User: The target is a GntR family transcriptional regulator from Micromonospora.

Target sequence: MRLDDDSRPPYQQLADSLRDGIGRGEFPPGSQLPSIAELAERHQVAKGTVQAALRVLRDSGLVVARHGKGVFVRTDANVEEPEVSLSAVVRQVQDLTEHLRRLTERVEELEQASRRQ

Starting nanobody, numbered sequentially like the target: QVQLQESGGGLVQAGGSLRLSCAASGYTFSLYLMGWYRQAPGKEREFVAAITDDGRTNYADSVKGRFTISRDNAKNTVYLQMNSLKPEDTAVYYCAAQRYFSWFYPYWGQGTQVTVSS

Co-folded model of the target and the binder:
């Protein structure tokens, strides 16, 4: 288990880690997640913990189970563009804010690299 | 904002190869997750491959070992090298640009047809 002061249950910690992996593109939209066994080994947790984490992701609409094929990251490739709602707008603002933060960090790194030349 | 244009599709015999290109225009190509999806007639659009800004890749099982995604940030272009093509690879292939931490509202190209004859 990690050494940080984290009061969340292990399954929630794993769910949050997988959610971040989805958001960062490690698990692209429409791709298949690693198996329960692989996730258990990779994250050093019991398979029951993985199942609980996947349930959290499924209940929040981030993944879908396909019988006989595994768990897949949900994709909007085949869905009509949803009606705009306040919660969708709030999420887009949060995504854009994070994108801007990452861009700022990359610009700062490039500027520092330029000065070292 | 982001505009995507695919090219390189065509007719090829089974076992053959094609290289698809996707030229991106607009702001900050290097900040997007770039991907390829495909759609056969009467079927849902399905994930094929994706590559992150720092070069990490992910492939659908059906194409692992046969397809290779790459990107050239200097040319704002993403590529899909398709080898050992099979008739079941026949589809319209779409380039997608997706914002990190958002799977809604990807930018899509218009698609390029790949037809693999037996």

Advisor: Every structure and binding outcome here is a computational prediction, not a measurement.

User: Does D53→G/Y105→F undermine what the starting nanobody already does well?

Advisor: Yes, it is predicted to undermine it. Neither D53 in CDR2 nor Y105 in CDR3 touches the target steadily, and the mutant has no reliable pose, so contacts don't explain the decline.

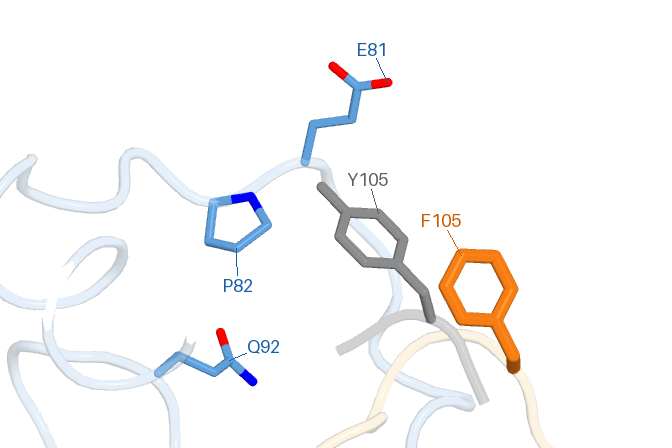
Y105→F near target E81, P82 and Q92, with the old side chain gray, the new one orange and target residues blue. The close-ups each come from a single predicted structure, whose polar contacts are dashed; some don't hold up in repeat predictions, and the text doesn't count them.

User: Say what S30→Y/F101→R/W103→S/F104→R does to the interaction.

Advisor: It loosens the modelled interaction, leaving the pose uncertain. In the starting CDR3, F101 rests on target G23 and R24 and forms a backbone hydrogen bond with G23, while W103 covers target L62. Losing those rings may remove useful packing, though the replacements can't be judged separately.

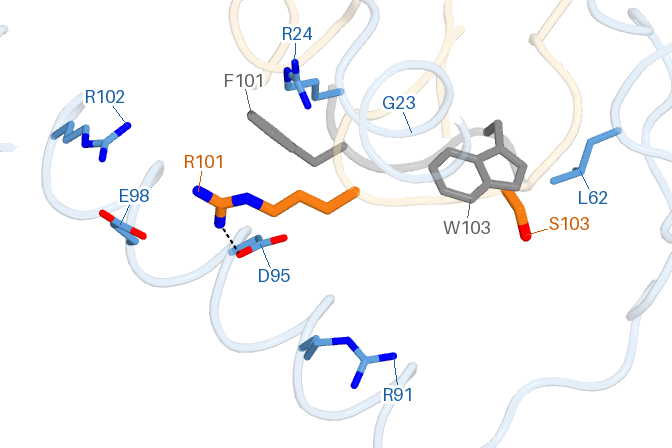
F101→R and W103→S with target G23, R24, L62 and R91.

User: Does F101→Y/S102→D show enhanced affinity over the running best?

Advisor: No, predicted affinity is comparable. In a shifted pose, Y101 keeps the bond to target G23 and adds one to target D20, as its new hydroxyl allows. D102 finds no steady partner. Binder R56 ends up near target R24, and their like charges may offset any gain.

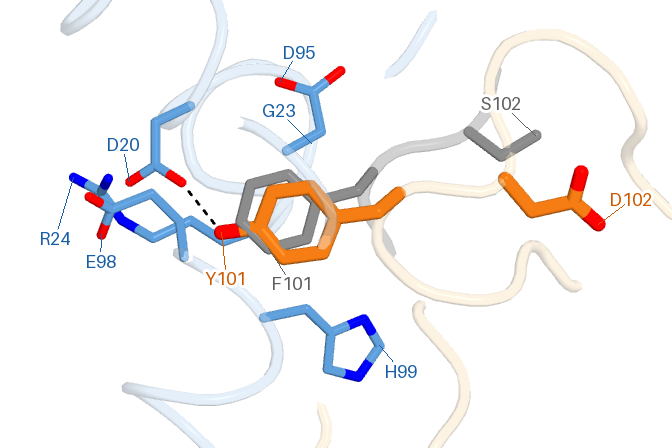
F101→Y and S102→D with target D20, G23 and R24, the old binder laid onto the new pose.

User: Is L31→I/F101→Y/F104→T/Y105→K a weaker or stronger partner?

Advisor: Apparently neither, in the predictions. Y101 again bonds to target D20, and K105 reaches target D76, while I31 and T104 make no steady contact. The pose shifts and binder T52 leaves target G25, so gains and losses may cancel. The starting design remains the running best.

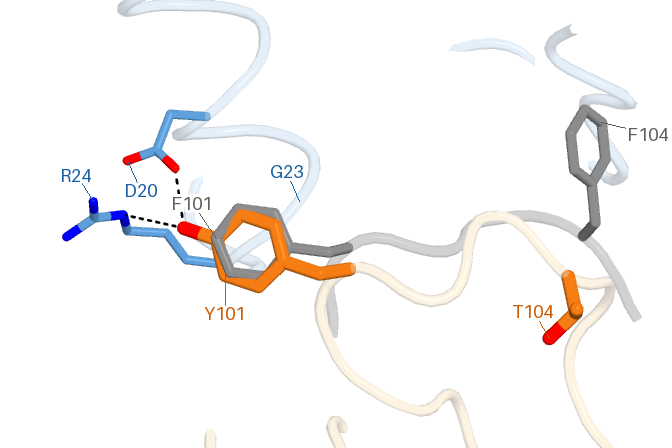
F101→Y and F104→T with target D20, G23 and R24, the old binder laid onto the new pose.

User: Does R99→Y/Y105→R undermine what the running best does well?

Advisor: Yes, the prediction has it badly undermined. Neither original CDR3 residue holds the target steadily, and the mutant cannot be placed with confidence. An altered loop shape is possible, but the contacts offer no explanation.

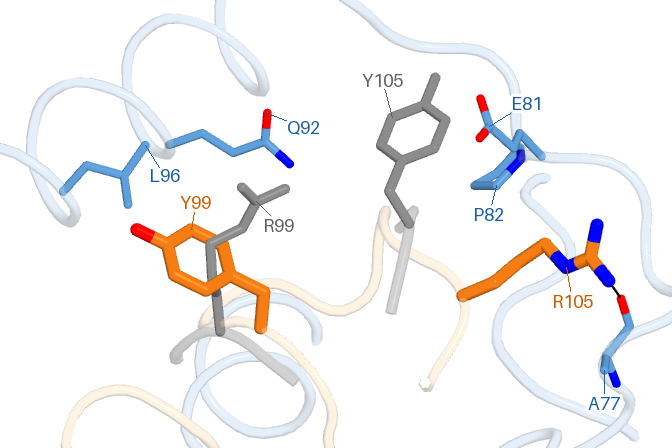
R99→Y and Y105→R near target A77, E81, Q92 and L96.

User: Say what Y27→R/D53→K does to the interaction.

Advisor: It is expected to loosen it. These CDR1 and CDR2 positions have no steady contacts to lose, and no dependable pose emerges. Both replacements make the binder more positive, which might suit an arginine-rich target poorly, but that is conjecture.

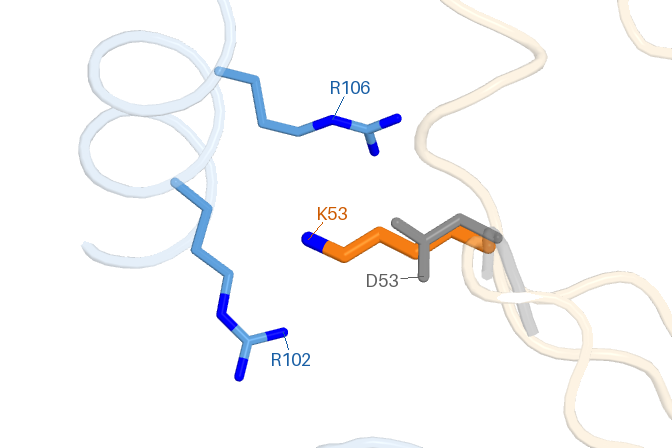
D53→K near target R102 and R106, the mutant laid onto the earlier pose.

User: Does Y32→N/Y100→N/F101→Y/W103→Y show enhanced affinity?

Advisor: Yes, predicted affinity is enhanced, and this mutant becomes the running best. The pose shifts. Where Y100 leaned on target R24, N100 hydrogen-bonds to target D95 and, through its backbone, Q92. Y101 bonds to target D20, G23 and Q92 and packs against R91. Y103 extends from target L62 onto R19, I22 and G23.

In CDR1, N32 only grazes the target, but F29 and S30 now meet target H99. Binder Y105 also settles on target P29. CDR3 seems to bridge the target's helices around G23 and Q92. Since Y101 brings no net gain in earlier mutants, its companions probably matter, though none is isolated.

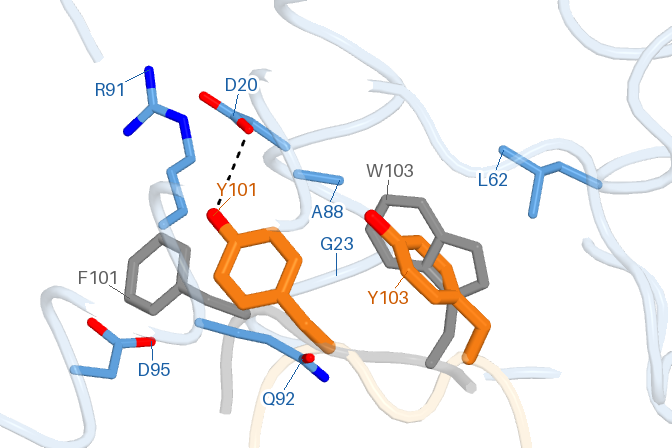
F101→Y and W103→Y with target D20, G23, L62, R91, Q92 and D95.

User: Is F29→L/L33→F/Y103→I/Y105→R a weaker or stronger partner?

Advisor: Much weaker, it appears from the model. F33 keeps the packing on target G25 and P28, but L29 loses target H99, I103 loses the patch around target I22 and L62, and R105 loses target P29. Binder N100 also gives up its bond to target D95. The replaced rings plausibly supply broad surfaces that the new side chains cannot match.

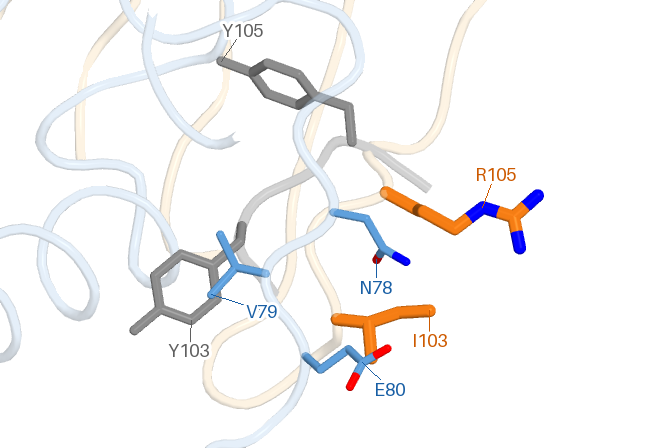
Y103→I and Y105→R near target N78, V79 and E80, the old binder laid onto the new pose.

User: Does N58→T/S102→D undermine what the running best does well?

Advisor: No, it is predicted to build on it, and both replacements carry forward into the new running best. In CDR2, T58 gives up the asparagine's hydrogen bond to the backbone of target E26 but stays against P28. Where S102 merely brushes target Q92, D102 hydrogen-bonds to it, and binder Y103 gains target V84.

A carboxylate is a good acceptor for glutamine's amide. The same aspartate finds no partner in the earlier mutant, so any benefit may depend on the new pose, and T58 may share the credit.

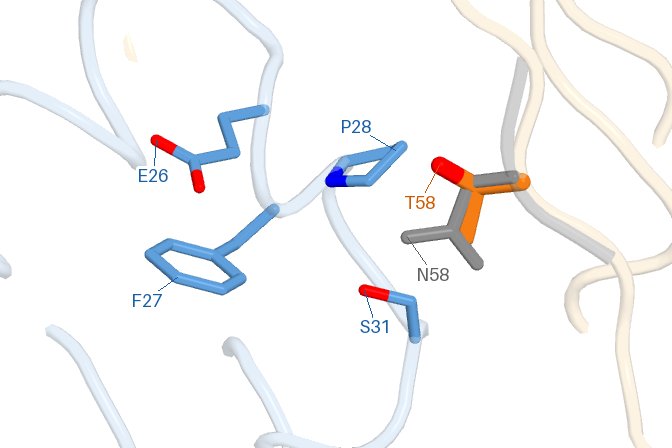
N58→T with target E26, F27, P28 and S31.

User: Say what L33→F/R56→H/D102→E/Y105→R does to the interaction.

Advisor: It greatly loosens the computed interaction. The longer E102 only skims target Q92, and R105 loses target P29. F33 trades target G25 for P29, while H56 settles on target E26. As the pose shifts, the framework gains contacts at target A77 and N78, but binder F29 leaves target H99 and Y101 leaves target R24 and R91. The framework gains seem a poor exchange for that hold on the helices.

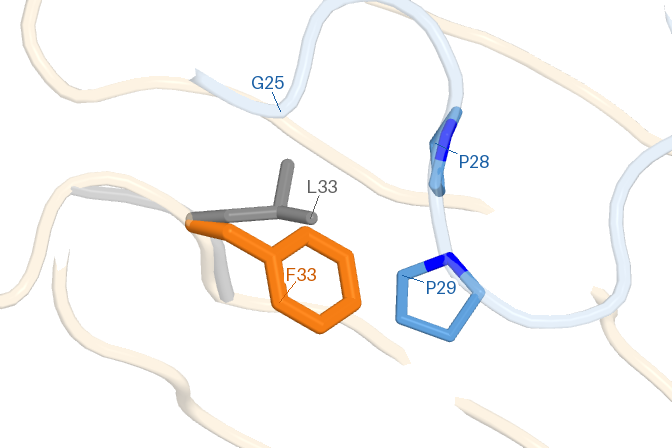
L33→F with target G25, P28 and P29, the old binder laid onto the new pose.

User: Does N32→D/Y103→E show enhanced affinity?

Advisor: No, predicted affinity is sharply diminished, with no trustworthy pose. N32 has no steady contact, whereas Y103 lies against target R19, I22, G23, L62, V84 and A88. Burying a carboxylate in that largely nonpolar patch is probably costly, although D32 could contribute.

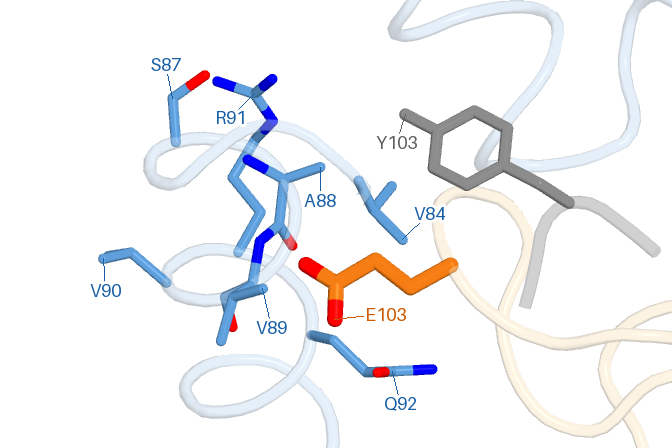
Y103→E near target V84, A88, R91 and Q92, the mutant laid onto the earlier pose.

User: Is S30→N/Y101→L/D102→N/F104→H a weaker or stronger partner?

Advisor: Far weaker, according to the prediction. In the running best, Y101 hydrogen-bonds to target G23 and R24 while packing on R91 and Q92. L101 touches only the helix bearing target A88, V89 and Q92. N102 bonds to target E81 instead of Q92, N30 leaves target H99, and H104 loses the phenylalanine's packing on target T75 and D76. The bridge between helices appears broken.

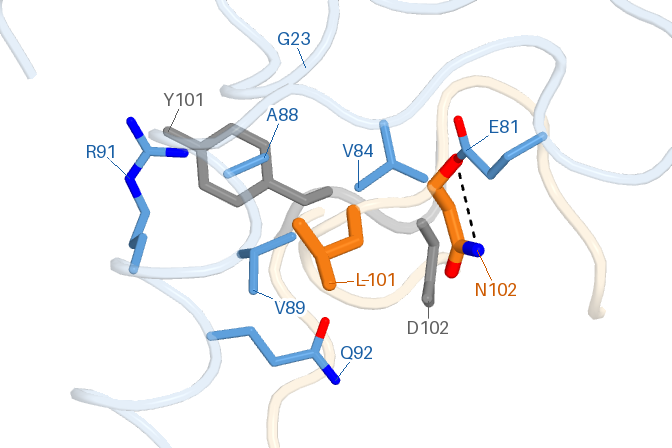
Y101→L and D102→N with target G23, E81, A88, V89 and Q92.

User: Does N32→S/F104→L undermine what the running best does well?

Advisor: Yes, severely, in the model. Position 32 makes no steady contact either way. L104 touches target A77 instead of T75 and D76, and binder Y103 loses target V84. The ring may help seat CDR3 in this pose, although the starting design tolerates threonine there alongside other replacements.

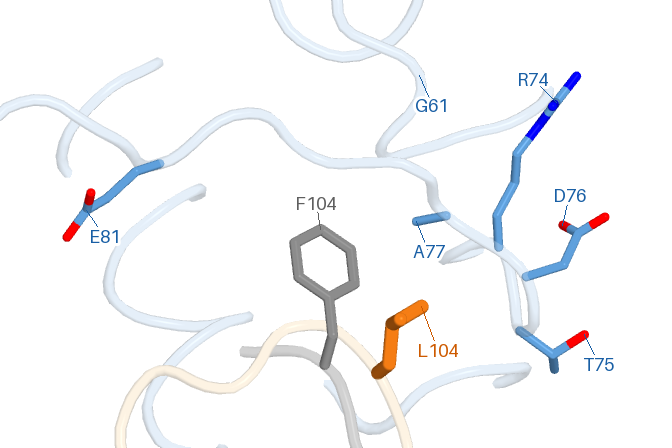
F104→L with target T75, D76 and A77.

User: Say what T52→Q/Q98→F/Y101→Q/Y103→E does to the interaction.

Advisor: It is predicted to loosen it drastically, and the pose becomes unresolved. T52 normally rests on target G25, while Q98 hardly reaches the target. Exchanging both central tyrosines for flexible polar side chains probably removes much of the packing, but the blame can't be divided.

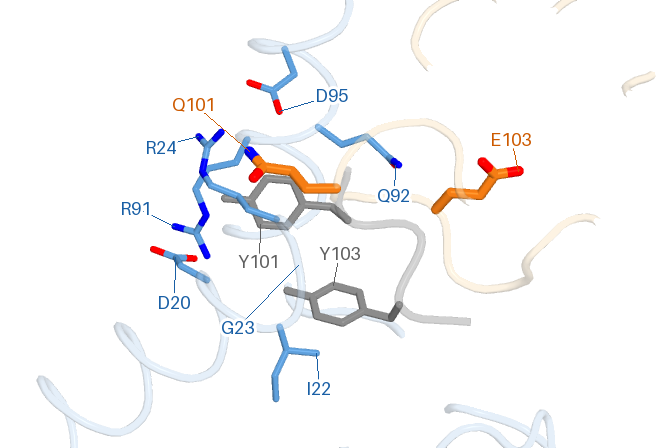
Y101→Q and Y103→E near target I22, G23, R24 and Q92, the mutant laid onto the earlier pose.

User: Does N100→G/F104→I show enhanced affinity?

Advisor: No, computed affinity is greatly diminished. G100 loses the asparagine's hydrogen bonds to target D95 and Q92. I104, like leucine, moves from target T75 and D76 to A77. Binder Y101 also loses its backbone bond with target G23, suggesting that a flexible glycine or the missing ring unsettles the loop.

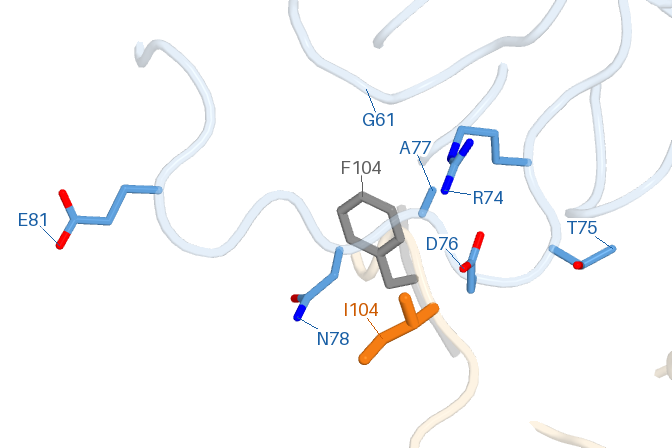
F104→I with target T75, D76 and A77.

User: Is T52→D/T58→I a weaker or stronger partner?

Advisor: Much weaker, the model suggests, and it has no convincing pose. These CDR2 threonines rest on target G25 and P28. Aspartate would bring negative charge near target E26, and isoleucine might crowd the proline, but both explanations are guesses.

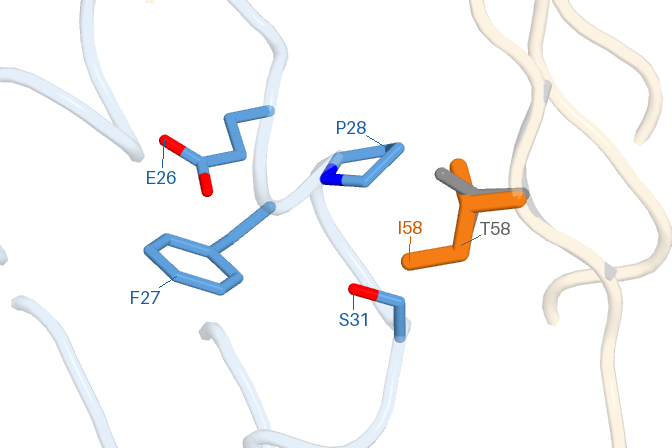
T58→I near target E26, F27, P28 and S31, the mutant laid onto the earlier pose.

User: Does S30→T/Y101→Q undermine what the running best does well?

Advisor: Yes, it is expected to undermine it heavily. Q101 keeps the backbone bond with target G23 but loses the tyrosine's packing and its hydrogen bond to target R24. T30 leaves target H99, binder Y103 loses target V84, and binder R56 approaches the like-charged target R24. The backbone bond apparently cannot do the ring's work, though T30 may also hurt.

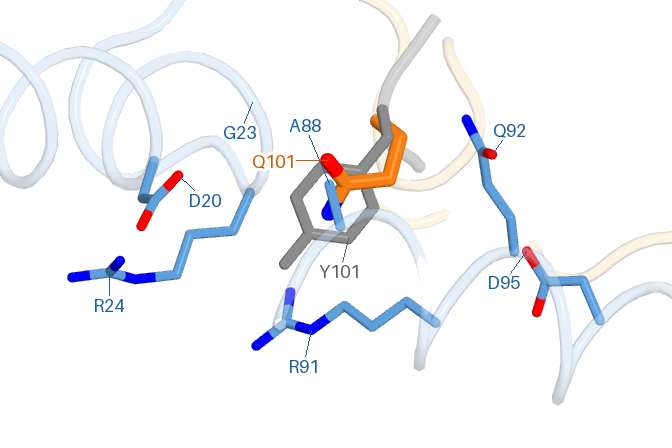
Y101→Q with target G23, R24, R91 and Q92.

User: Which design is best overall?

Advisor: The one carrying Y32→N/N58→T/Y100→N/F101→Y/S102→D/W103→Y. Its predicted binding is far better than the starting nanobody's, with moderate confidence in the interface.

Final sequence: QVQLQESGGGLVQAGGSLRLSCAASGYTFSLNLMGWYRQAPGKEREFVAAITDDGRTTYADSVKGRFTISRDNAKNTVYLQMNSLKPEDTAVYYCAAQRNYDYFYPYWGQGTQVTVSS

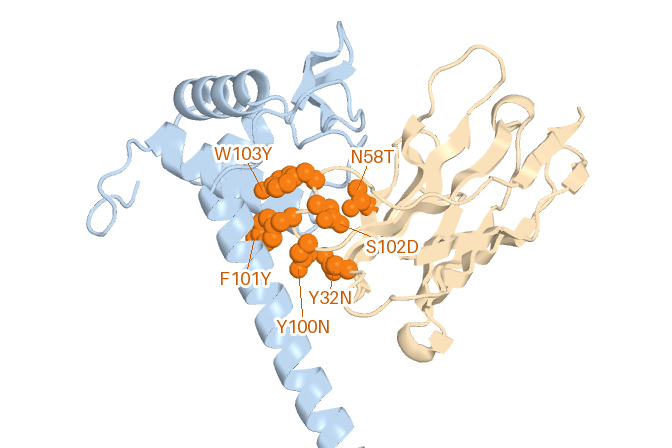
The whole final complex, with the target pale blue, the binder pale orange and side chains that differ from the start as orange spheres.

User: What does this target want from a binder?

Advisor: The predictions favor a CDR3 that spans the helices around target G23 and Q92. Tyrosine at 101 packs and hydrogen-bonds between them, and tyrosine at 103 covers the nonpolar patch of target I22, L62, V84 and A88. Short polar side chains complete the hold, with N100 bonding to target D95 and D102 to target Q92. Aromatic rings at 104 and 105 rest on target T75, D76 and P29.

Around that core, binder L33, F47, A50, T52 and T58 cradle the target's loop from G25 to S31. Binder Y37 bonds to the backbone of target P29, and binder F29 and S30 meet target H99.

The predictions disfavor mutants that give up the rings at 101 or 103, swap F104 for leucine or isoleucine in the final pose, put arginine at 105, or replace N100, D102 or the CDR2 threonines at 52 and 58. Every mutant combines replacements, so these preferences for individual positions remain inferences.